# Editing an antibody Fv against a bacterial DUF6985 domain-containing protein

Target sequence: MLHDIFGEITFDIGWKRETDISLFGKNYTVKLKIQAYFEEDGITQEQEKSYLAYREDEAGKLHAAEALLRSYSDAPTTRFCPKTLLFGRDGSCALLFDDVEEPEEGIAVCLLPEEKVVSQDEYL

Starting Fv: VH: QVQLVESGGGVVQPGRSLRLSCAASGFTFSTYIMHWVRQAPGKGLEWVALIRDDGREKYYSDSVKGRFTISRDNSKNTLYLQLKSLRPDDTAVYYCVGFKQPFYTGLRIHWGQGTLVTVSS VL: DIQMTQSPSSLSASIGDRVTITCRASRHINNALNWYQHKPGRAPKLLIYEKSKLQAGVPSRFSGSGSGTDFTFTISSLQPEDFATYYCQQTITYSSAFGGGTKVDIK

Computed backbone of the complex, before any changes:
Amino acid sequence: MLHDIFGEITFDIGWKRETDISLFGKNYTVKLKIQAYFEEDGITQEQEKSYLAYREDEAGKLHAAEALLRSYSDAPTTRFCPKTLLFGRDGSCALLFDDVEEPEEGIAVCLLPEEKVVSQDEYL
Amino acid sequence: QVQLVESGGGVVQPGRSLRLSCAASGFTFSTYIMHWVRQAPGKGLEWVALIRDDGREKYYSDSVKGRFTISRDNSKNTLYLQLKSLRPDDTAVYYCVGFKQPFYTGLRIHWGQGTLVTVSS
Amino acid sequence: DIQMTQSPSSLSASIGDRVTITCRASRHINNALNWYQHKPGRAPKLLIYEKSKLQAGVPSRFSGSGSGTDFTFTISSLQPEDFATYYCQQTITYSSAFGGGTKVDIK
């Protein structure tokens, strides 16, 4: 489907498309996911607002993610691989990473409403 | 360990009512979408009803709409199905099913062992 | 509502055979398809989710593939414990319809 704000998206355990981000001077293609259980759930106004807020200051948000990852690990570029930029139904926003040291769990770097690092099991 | 335990099944006459319960343990019930799925003798699986994790949205198959009511009590970790105006073709094993879709750890789905409802004269 | 057409309704196979079951959706459902194994007197067991992802603890002889409307479930080498009825289920809408089932019997 073509969405006015998110562009061309498909439903596959939430709404998704690909997007590019830059972290630590490297470019990554990650999934942009808008949280939903069923296609009929649609997209909330809170999700739209948080995406627009993210896009308005994308560089600042990604810079904050880098700082959080550096405070979490001495070698963040070898430990963490970004996979998903997730917009929660309440307007929360997080960048989800695989963690080579914790491959069954991974981490979430929360960007909205507040900045922090949590495990993906805790976040999700 | 994860458990879903259904109860309240039995033999009833057509036109009567039953209330099924499903007691959950070993997982965070309040974060799961819950379903009832049934299997009539010699038939396949049939979705019956769904209730969202907060209990606000409920959906029913056309075969039971208007006669069955799904509900949940998250403080008691219990899912319910109220079956009214029962017909012989409602005879089935009724399964309690919960699922949660975390993005990266796989699908978490739990099935009960089922409770038998027999509707006969 | 989304209709799920599963075929065949039954099949006979020998231990070691490759078994293929198909499921067709009445509209494009992307990857929102599960496969279950169901044995008499037991709860259904999830084998495959999101079309092709293997559930934890499920043997690798089970696999799934598809194109959004046409889905295939395969057992690469049938084992004695695999004689069961198999169901597909679409999960894209609230009314998560099942296919009619495929009974796999020993021949």
């Amino acid at each position: 489907m073509l969405h006015d704000i998110f562009g061309e998206i498909t439903f596959d355990i939430g709404w998704k498309r690909e997007t590019d981000i830059s972290l630590f001077g490297k470019n990554y293609t990650v999934k942009l996911k808008i949280q939903a259980y069923f296609e009929e759930d649609g997209i909330t106004q809170e999700q739209e607002k948080s995406y627009l807020a993210y896009r308005e200051d994308e560089a600042g948000k990604l810079h904050a993610a880098e700082a959080l990852l550096r405070s979490y690990s001495d070698a963040p570029t070898t430990r963490f691989c970004p996979k998903t930029l997730l917009f929660g139904r309440d307007g929360s926003c997080a960048l989800l990473f695989d963690d080579v040291e914790e491959p069954e769990e991974g981490i979430a770097v929360c960007l909205l409403p507040e900045e922090k690092v949590v495990s993906q099991d805790e976040y999700l | 360990q994860v458990q879903l335990v259904e109860s309240g099944g039995g033999v009833v006459q057509p036109g009567r009512s039953l209330r099924l319960s499903c007691a959950a343990s070993g997982f965070t019930f309040s974060t799961y979408i819950m379903h009832w799925v049934r299997q009539a003798p010699g038939k396949g699986l049939e979705w019956v009803a769904l209730i969202r994790d907060d209990g606000r949205e409920k959906y029913y198959s056309d075969s039971v709409k208007g006669r069955f009511t799904i509900s949940r009590d998250n403080s008691k970790n219990t899912l319910y199905l109220q079956l009214k105006s029962l017909r012989p073709d409602d005879t089935a094993v009724y399964y309690c099913v919960g699922f949660k879709q975390p993005f990266y750890t796989g699908l978490r789905i739990h099935w009960g062992q089922g409770t038998l409802v027999t509707v006969s004269s | 509502d989304i209709q799920m057409t599963q075929s065949p309704s039954s099949l006979s196979a020998s231990i070691g055979d490759r078994v293929t079951i198909t499921c067709r959706a009445s509209r494009h459902i992307n990857n929102a398809l599960n496969w279950y194994q169901h044995k008499p007197g037991r709860a259904p067991k999830l084998l495959i989710y999101e079309k092709s992802k293997l559930q934890a603890g499920v043997p690798s002889r089970f696999s799934g593939s598809g194109s959004g409307t046409d889905f295939t479930f395969t057992i690469s080498s049938l084992q004695p414990e695999d004689f069961a009825t198999y169901y597909c289920q679409q999960t894209i809408t609230y009314s998560s319809a099942f296919g009619g089932g495929t009974k796999v019997d020993i021949k």

The site includes an exposed loop (F11 to G14), an aromatic pair (Y37, F38) leading into an acidic stretch (E39 to D41), and a sheet surface beside the C-terminal residues Q120 to L124. The light chain covers the loop and much of the acidic stretch, while CDR-H3 reaches the sheet and C terminus.

Binder residues carry H: or L:, target residues have no prefix, and numbering is sequential along each chain. However plausible, the structures and binding effects are all computed, not measured. Each round edits the parent, the best design so far.

## Round 1: H:Y104Q and L:Y94R

The H:Y104Q, L:Y94R variant is predicted to bind more tightly than the starting design. In CDR-H3, H:Q104 trades the ring's contacts with K83 and Q120 for a hydrogen bond to Q120. In CDR-L3, L:R94 still lies against F38 and now forms salt bridges with E40 and D41. Either edit could supply the gain, and both are kept.

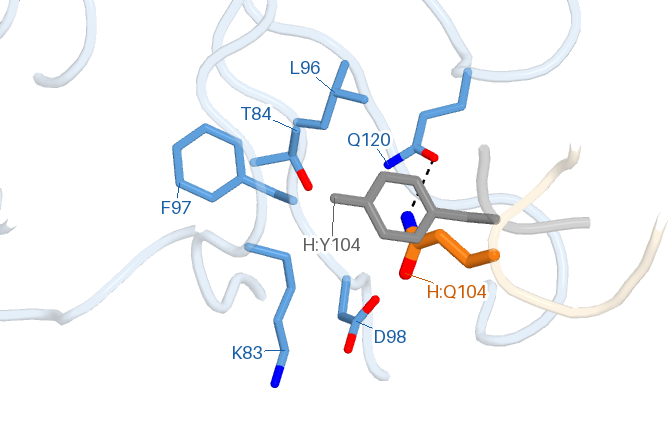
H:Y104Q near K83 and Q120, with the old side chain gray, the new one orange and target residues blue. Throughout, dashed lines are the polar contacts of just the one model drawn; the description keeps to bonds found in a majority of the models.

## Round 2: L:R27G and L:T93V

With L:R27G and L:T93V, the modelled interaction suffers. L:V93 meets E40 much as threonine does, but glycine removes the CDR-L1 salt bridge to E39, which seems the likelier cost. The parent stays.

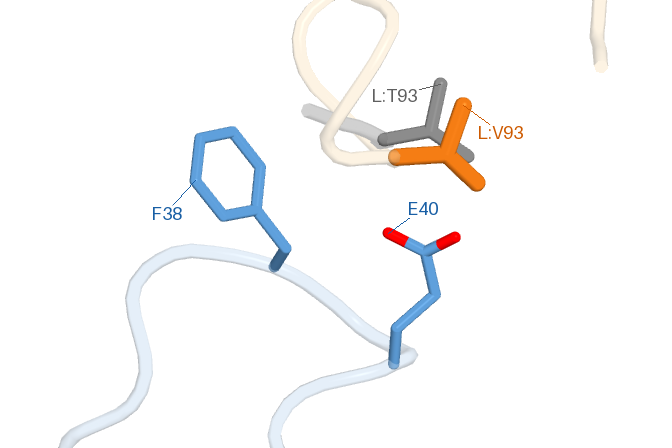
L:T93V beside F38 and E40.

## Round 3: L:A32N

L:A32N is predicted to favor binding. The alanine in CDR-L1 only grazes D12, whereas asparagine rests against F11 and hydrogen-bonds to the backbone of F11 and I13. A short amide apparently suits this loop's exposed main chain, and the edit carries forward.

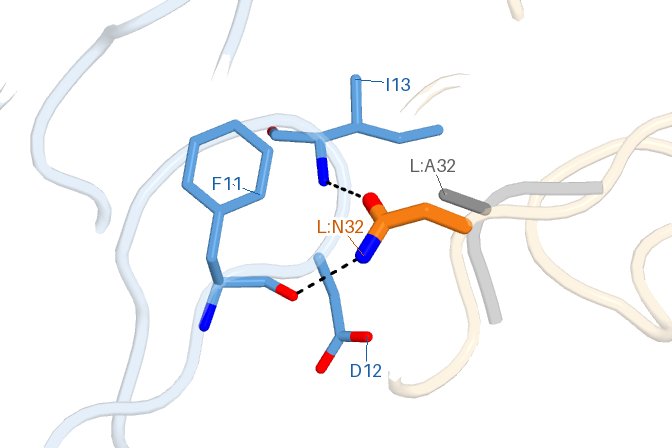
L:A32N with F11, D12 and I13.

## Round 4: L:N30V and L:I92Y

The L:N30V, L:I92Y variant is expected to bind far less tightly than the parent. L:V30 touches D12 but cannot replace asparagine's hydrogen bond to the F11 backbone. L:Y92 preserves the contacts with F11 and E39, yet nearby the L:R27 salt bridge and the L:N31 backbone bond to D12 disappear. CDR-L1 seems unsettled, and both edits are dropped.

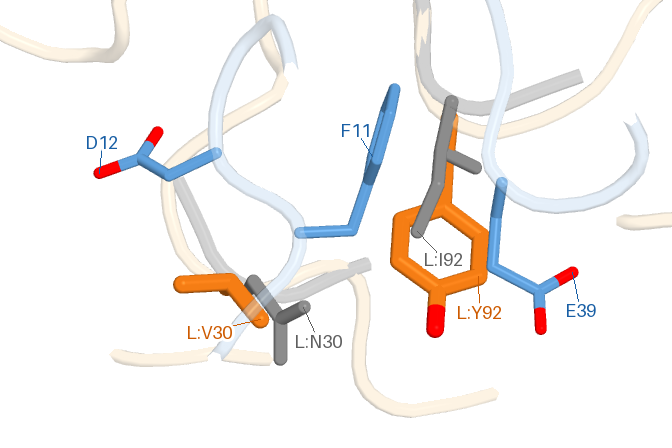
L:I92Y and L:N30V around F11, D12 and E39.

## Round 5: H:R108K

H:R108K leaves the predicted interaction essentially unaffected. Lysine maintains this CDR-H3 position's salt bridge to D121, suggesting that either positive side chain will serve. The parent keeps its arginine.

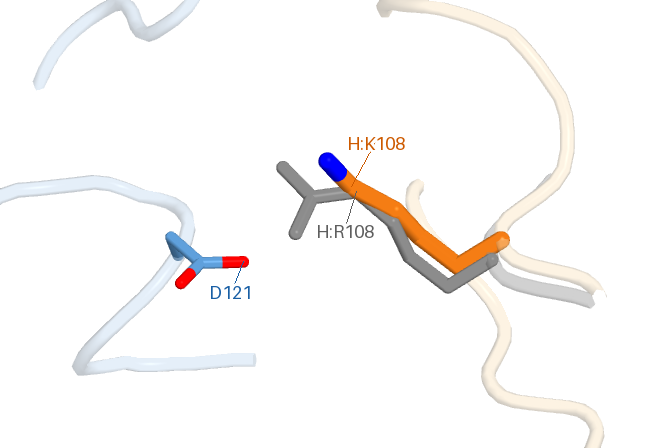
H:R108K opposite D121.

## Round 6: L:N30T and L:N31Q

Together, L:N30T and L:N31Q are strongly unfavorable for computed binding. Threonine still bonds to the F11 backbone, but L:Q31 touches D12 without its former hydrogen bonds, and L:N32 loses its bond to F11. Glutamine's extra methylene may misplace the amide. Neither edit is retained.

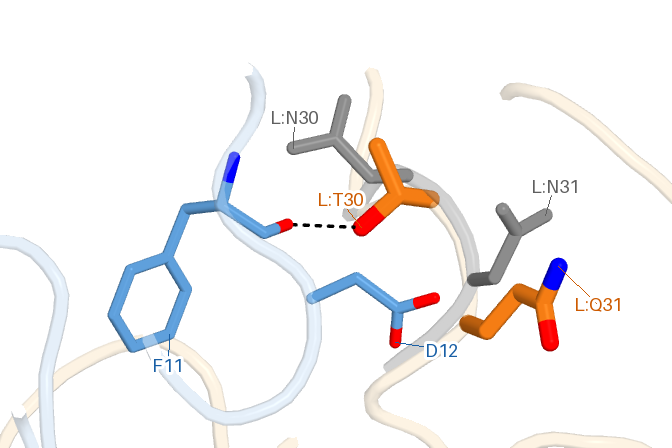
L:N31Q and L:N30T alongside F11 and D12.

## Round 7: H:Q101M and L:R94V

The H:Q101M, L:R94V variant is predicted to bind about as tightly as the parent. In CDR-H3, methionine gives up a hydrogen bond to the A36 backbone but lies along Q35 to Y37 and R89, its own backbone bonding to Y37. L:V94 stays against F38 and E40 without the salt bridges. The effects may be small or may cancel, and the parent stands.

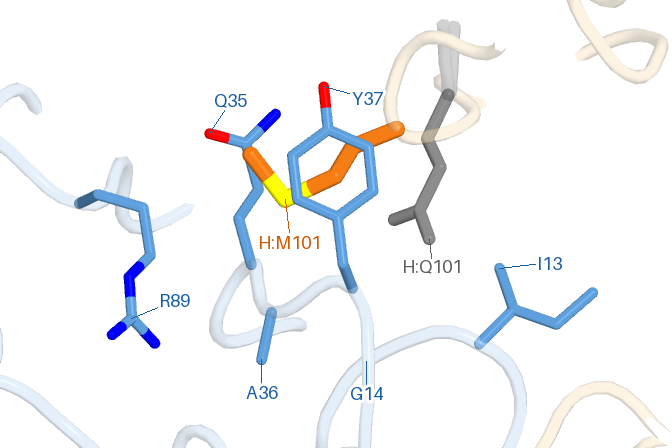
H:Q101M among Q35, A36, Y37 and R89.

## Round 8: H:R52F and H:Q101M

With H:R52F and H:Q101M, the modelled interaction is about unchanged. In CDR-H2, phenylalanine exchanges the D41 salt bridge for contact with F38 and D41, while H:M101 spreads over I13 and Q35 to Y37. Added packing may offset the lost polar bonds. Neither edit is adopted.

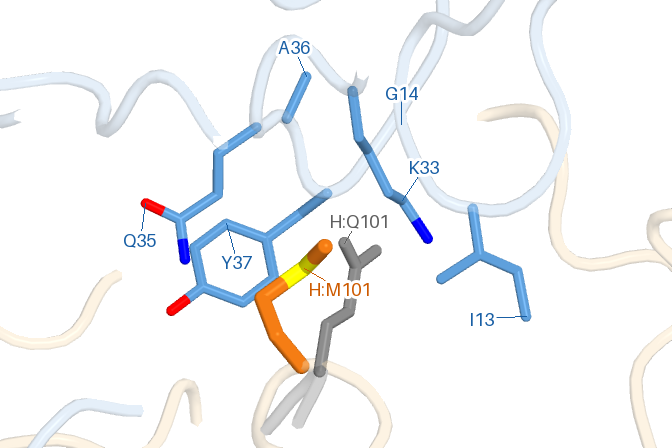
H:Q101M with I13, Q35, A36 and Y37.

## Round 9: H:I33F and H:R108T

H:I33F with H:R108T is predicted to be unfavorable for binding. H:F33, in CDR-H1, still meets Y37 and F38, but H:F99 loses contact with Y37. H:T108, short and neutral, no longer reaches D121. Crowding or the lost charge pair could be responsible, and the parent stays.

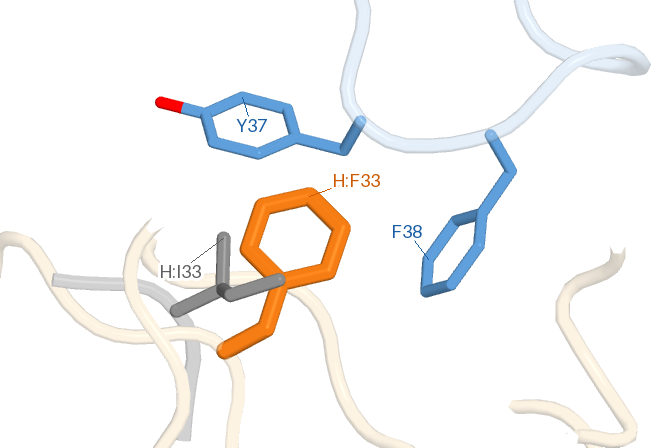
H:I33F beside Y37 and F38.

## Round 10: H:P102L and H:F103P

The H:P102L, H:F103P variant is expected to bind more tightly than the parent. The proline effectively moves one place along CDR-H3. H:P103 sits against L86 and L124, where the phenylalanine meets L96, and H:L102 now brushes L124. The shift may shape the loop to fit this hydrophobic patch. Both edits join the parent.

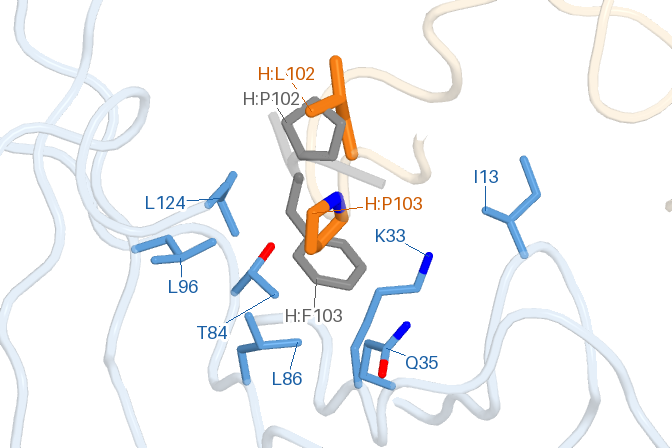
H:F103P and H:P102L near L86, L96 and L124.

## Round 11: L:N32F and L:R94Y

With L:N32F and L:R94Y, the predicted interaction suffers badly. L:F32 covers F11 and D12 but cannot hydrogen-bond to the loop's main chain, and L:N31 loses its backbone bond too. L:Y94 reduces the D41 salt bridge to a hydrogen bond. Round 3 makes the lost asparagine the stronger suspect. Both edits are discarded.

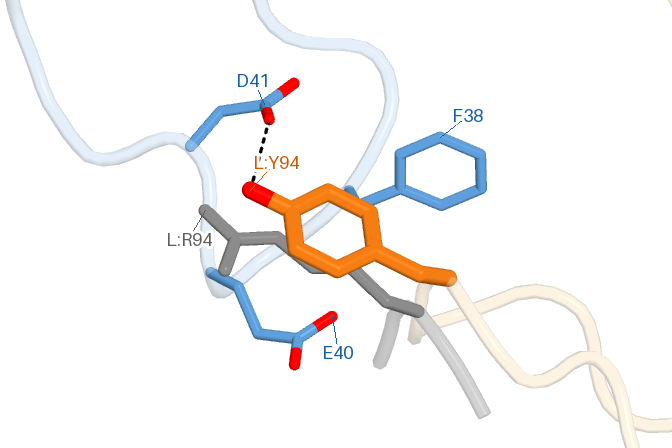
L:R94Y with F38, E40 and D41.

## Round 12: H:T31S and L:N32G

H:T31S with L:N32G is unfavorable for modelled binding. In CDR-H1, serine skims Y37 just as threonine does. L:G32, however, lets go of F11 and I13, and the L:N31 backbone bond again disappears, so the missing amide probably explains the decline. The parent is unchanged.

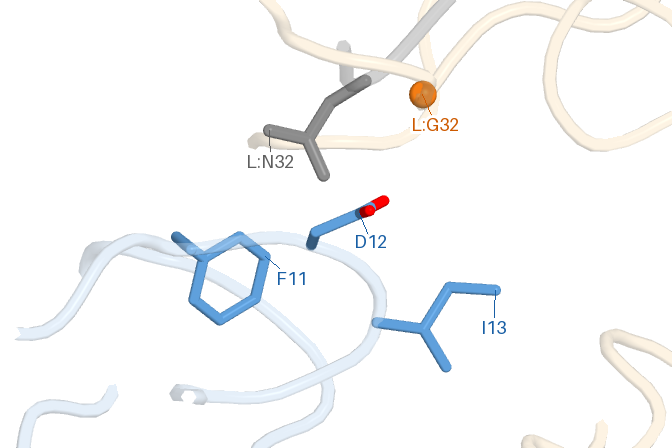
L:N32G facing F11, D12 and I13.

## Round 13: H:G106Y and L:N31Y

The H:G106Y, L:N31Y variant is predicted to bind far less tightly than the parent. L:Y31 keeps its backbone bond to D12 but loses the side-chain one. In CDR-H3, a glycine that grazes I13 becomes a tyrosine with no lasting target contact. The lost bond, strain in CDR-H3, or both may be at fault, and neither edit survives.

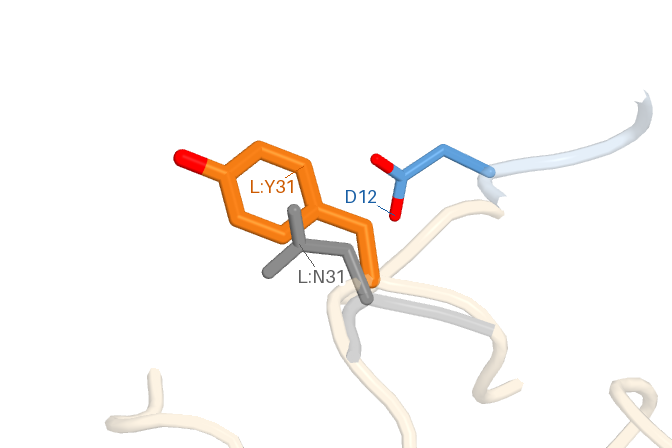
L:N31Y next to D12.

## Round 14: H:P103A and H:Q104L

With H:P103A and H:Q104L, the computed interaction weakens. Alanine hardly reaches the leucine patch, and H:L104, though still against K83 and Q120, cannot make glutamine's hydrogen bonds to T84 and Q120. Both losses plausibly matter, and the parent stands.

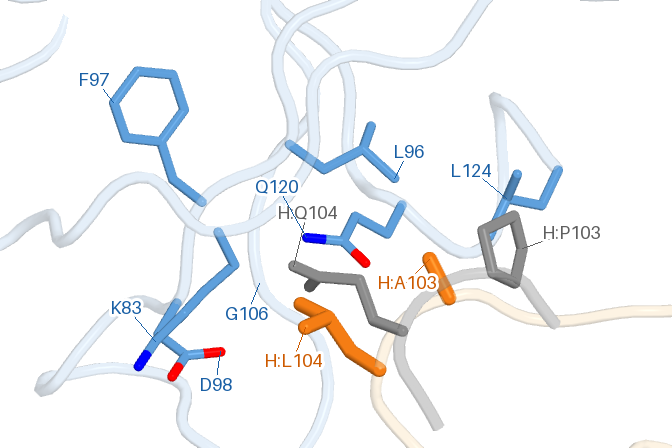
H:Q104L and H:P103A among K83, L96, Q120 and L124.

## Round 15: H:P103K

H:P103K is predicted to be unfavorable for binding. Lysine touches L86, L96 and L124, so contact alone does not explain the result. It brings charge to a nonpolar patch and frees the backbone, which may be why H:Q101 and H:Q104 lose their bonds to Q35 and T84. Proline stays.

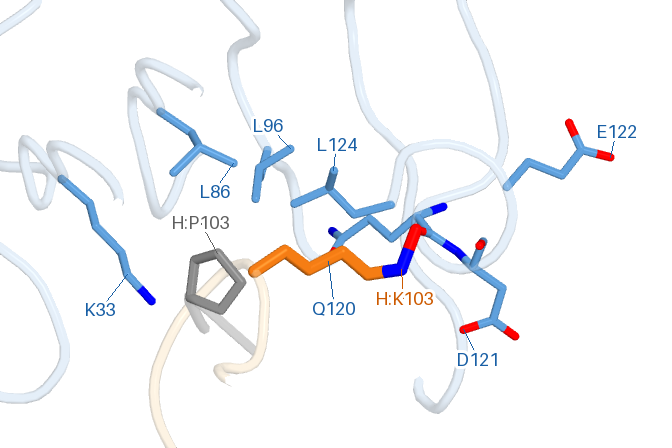
H:P103K near L86, L96 and L124.

## Round 16: H:R52S and H:P103T

The H:R52S, H:P103T variant is expected to bind less tightly than the parent. Serine gives up the D41 salt bridge without the packing that phenylalanine offers. H:T103 leaves L86 and L124 for K33 and L96, its backbone bonding to K31. Either edit could be costly, and both are dropped.

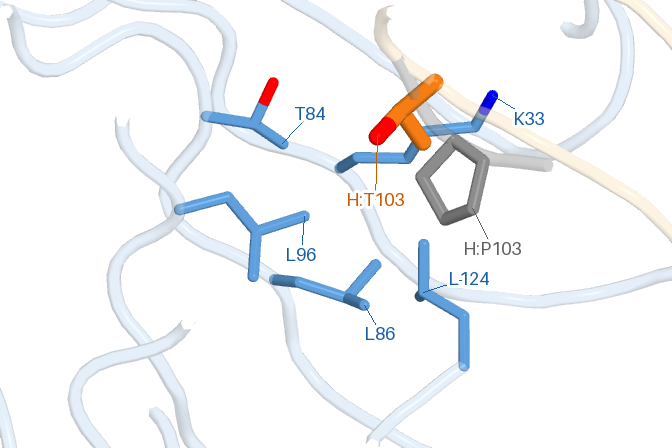
H:P103T with K33, L86, L96 and L124.

## Round 17: H:K100L and H:T105D

With H:K100L and H:T105D, both in CDR-H3, the predicted interaction benefits. H:L100 nestles against L124 in place of lysine's hydrogen bond to that residue's backbone. H:D105, like the threonine, has no stable target contact. H:L102 now leans on L124, and its backbone and that of H:P103 bond to K33, although H:P103 leaves L86 and H:Q104 loses its T84 bond. The loop seems to settle differently, through either edit or both, and both are kept.

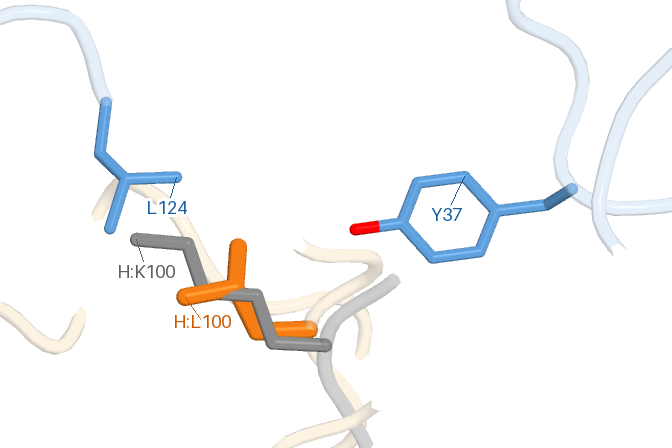
H:K100L beside Y37 and L124.

## The resulting design

The round 17 design is the best overall. It carries H:K100L, H:P102L, H:F103P, H:Y104Q, H:T105D, L:A32N and L:Y94R, and is predicted to bind far better than the start, with a confidently modelled interface.

Final Fv: VH: QVQLVESGGGVVQPGRSLRLSCAASGFTFSTYIMHWVRQAPGKGLEWVALIRDDGREKYYSDSVKGRFTISRDNSKNTLYLQLKSLRPDDTAVYYCVGFLQLPQDGLRIHWGQGTLVTVSS VL: DIQMTQSPSSLSASIGDRVTITCRASRHINNNLNWYQHKPGRAPKLLIYEKSKLQAGVPSRFSGSGSGTDFTFTISSLQPEDFATYYCQQTITRSSAFGGGTKVDIK

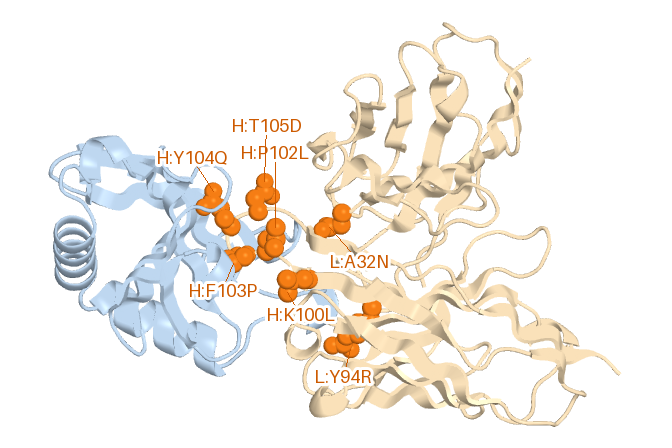
The final complex, with the target pale blue, the binder pale orange and side chains that differ from the start as orange spheres.

## What this target wants

Against F11 to I13, the predictions favor short amides: L:N30, L:N31 and L:N32. Only the benefit of L:N32 is isolated, but every variant replacing one of these asparagines does worse, often far worse. Aromatics, valine, glycine and even glutamine all appear in those losses.

In CDR-H3, they favor nonpolar H:L100, H:L102 and H:P103 around L124, with H:Q101 bonding to Q35 and A36, and H:Q104 to D98 and Q120. Lysine in place of H:P103 is best avoided, and alanine and threonine there also lose in paired edits.

H:I33 and H:L50 supply hydrophobic cover for the Y37 and F38 pair, while H:R52, H:R108, L:R27 and L:R94 meet the acids D41, D121 and E39. Lysine can replace H:R108, and H:F52 and L:V94 are each tolerated alongside H:Q101M. The predictions thus favor keeping either a positive charge or real packing at these positions, and disfavor variants whose side chains no longer reach the target.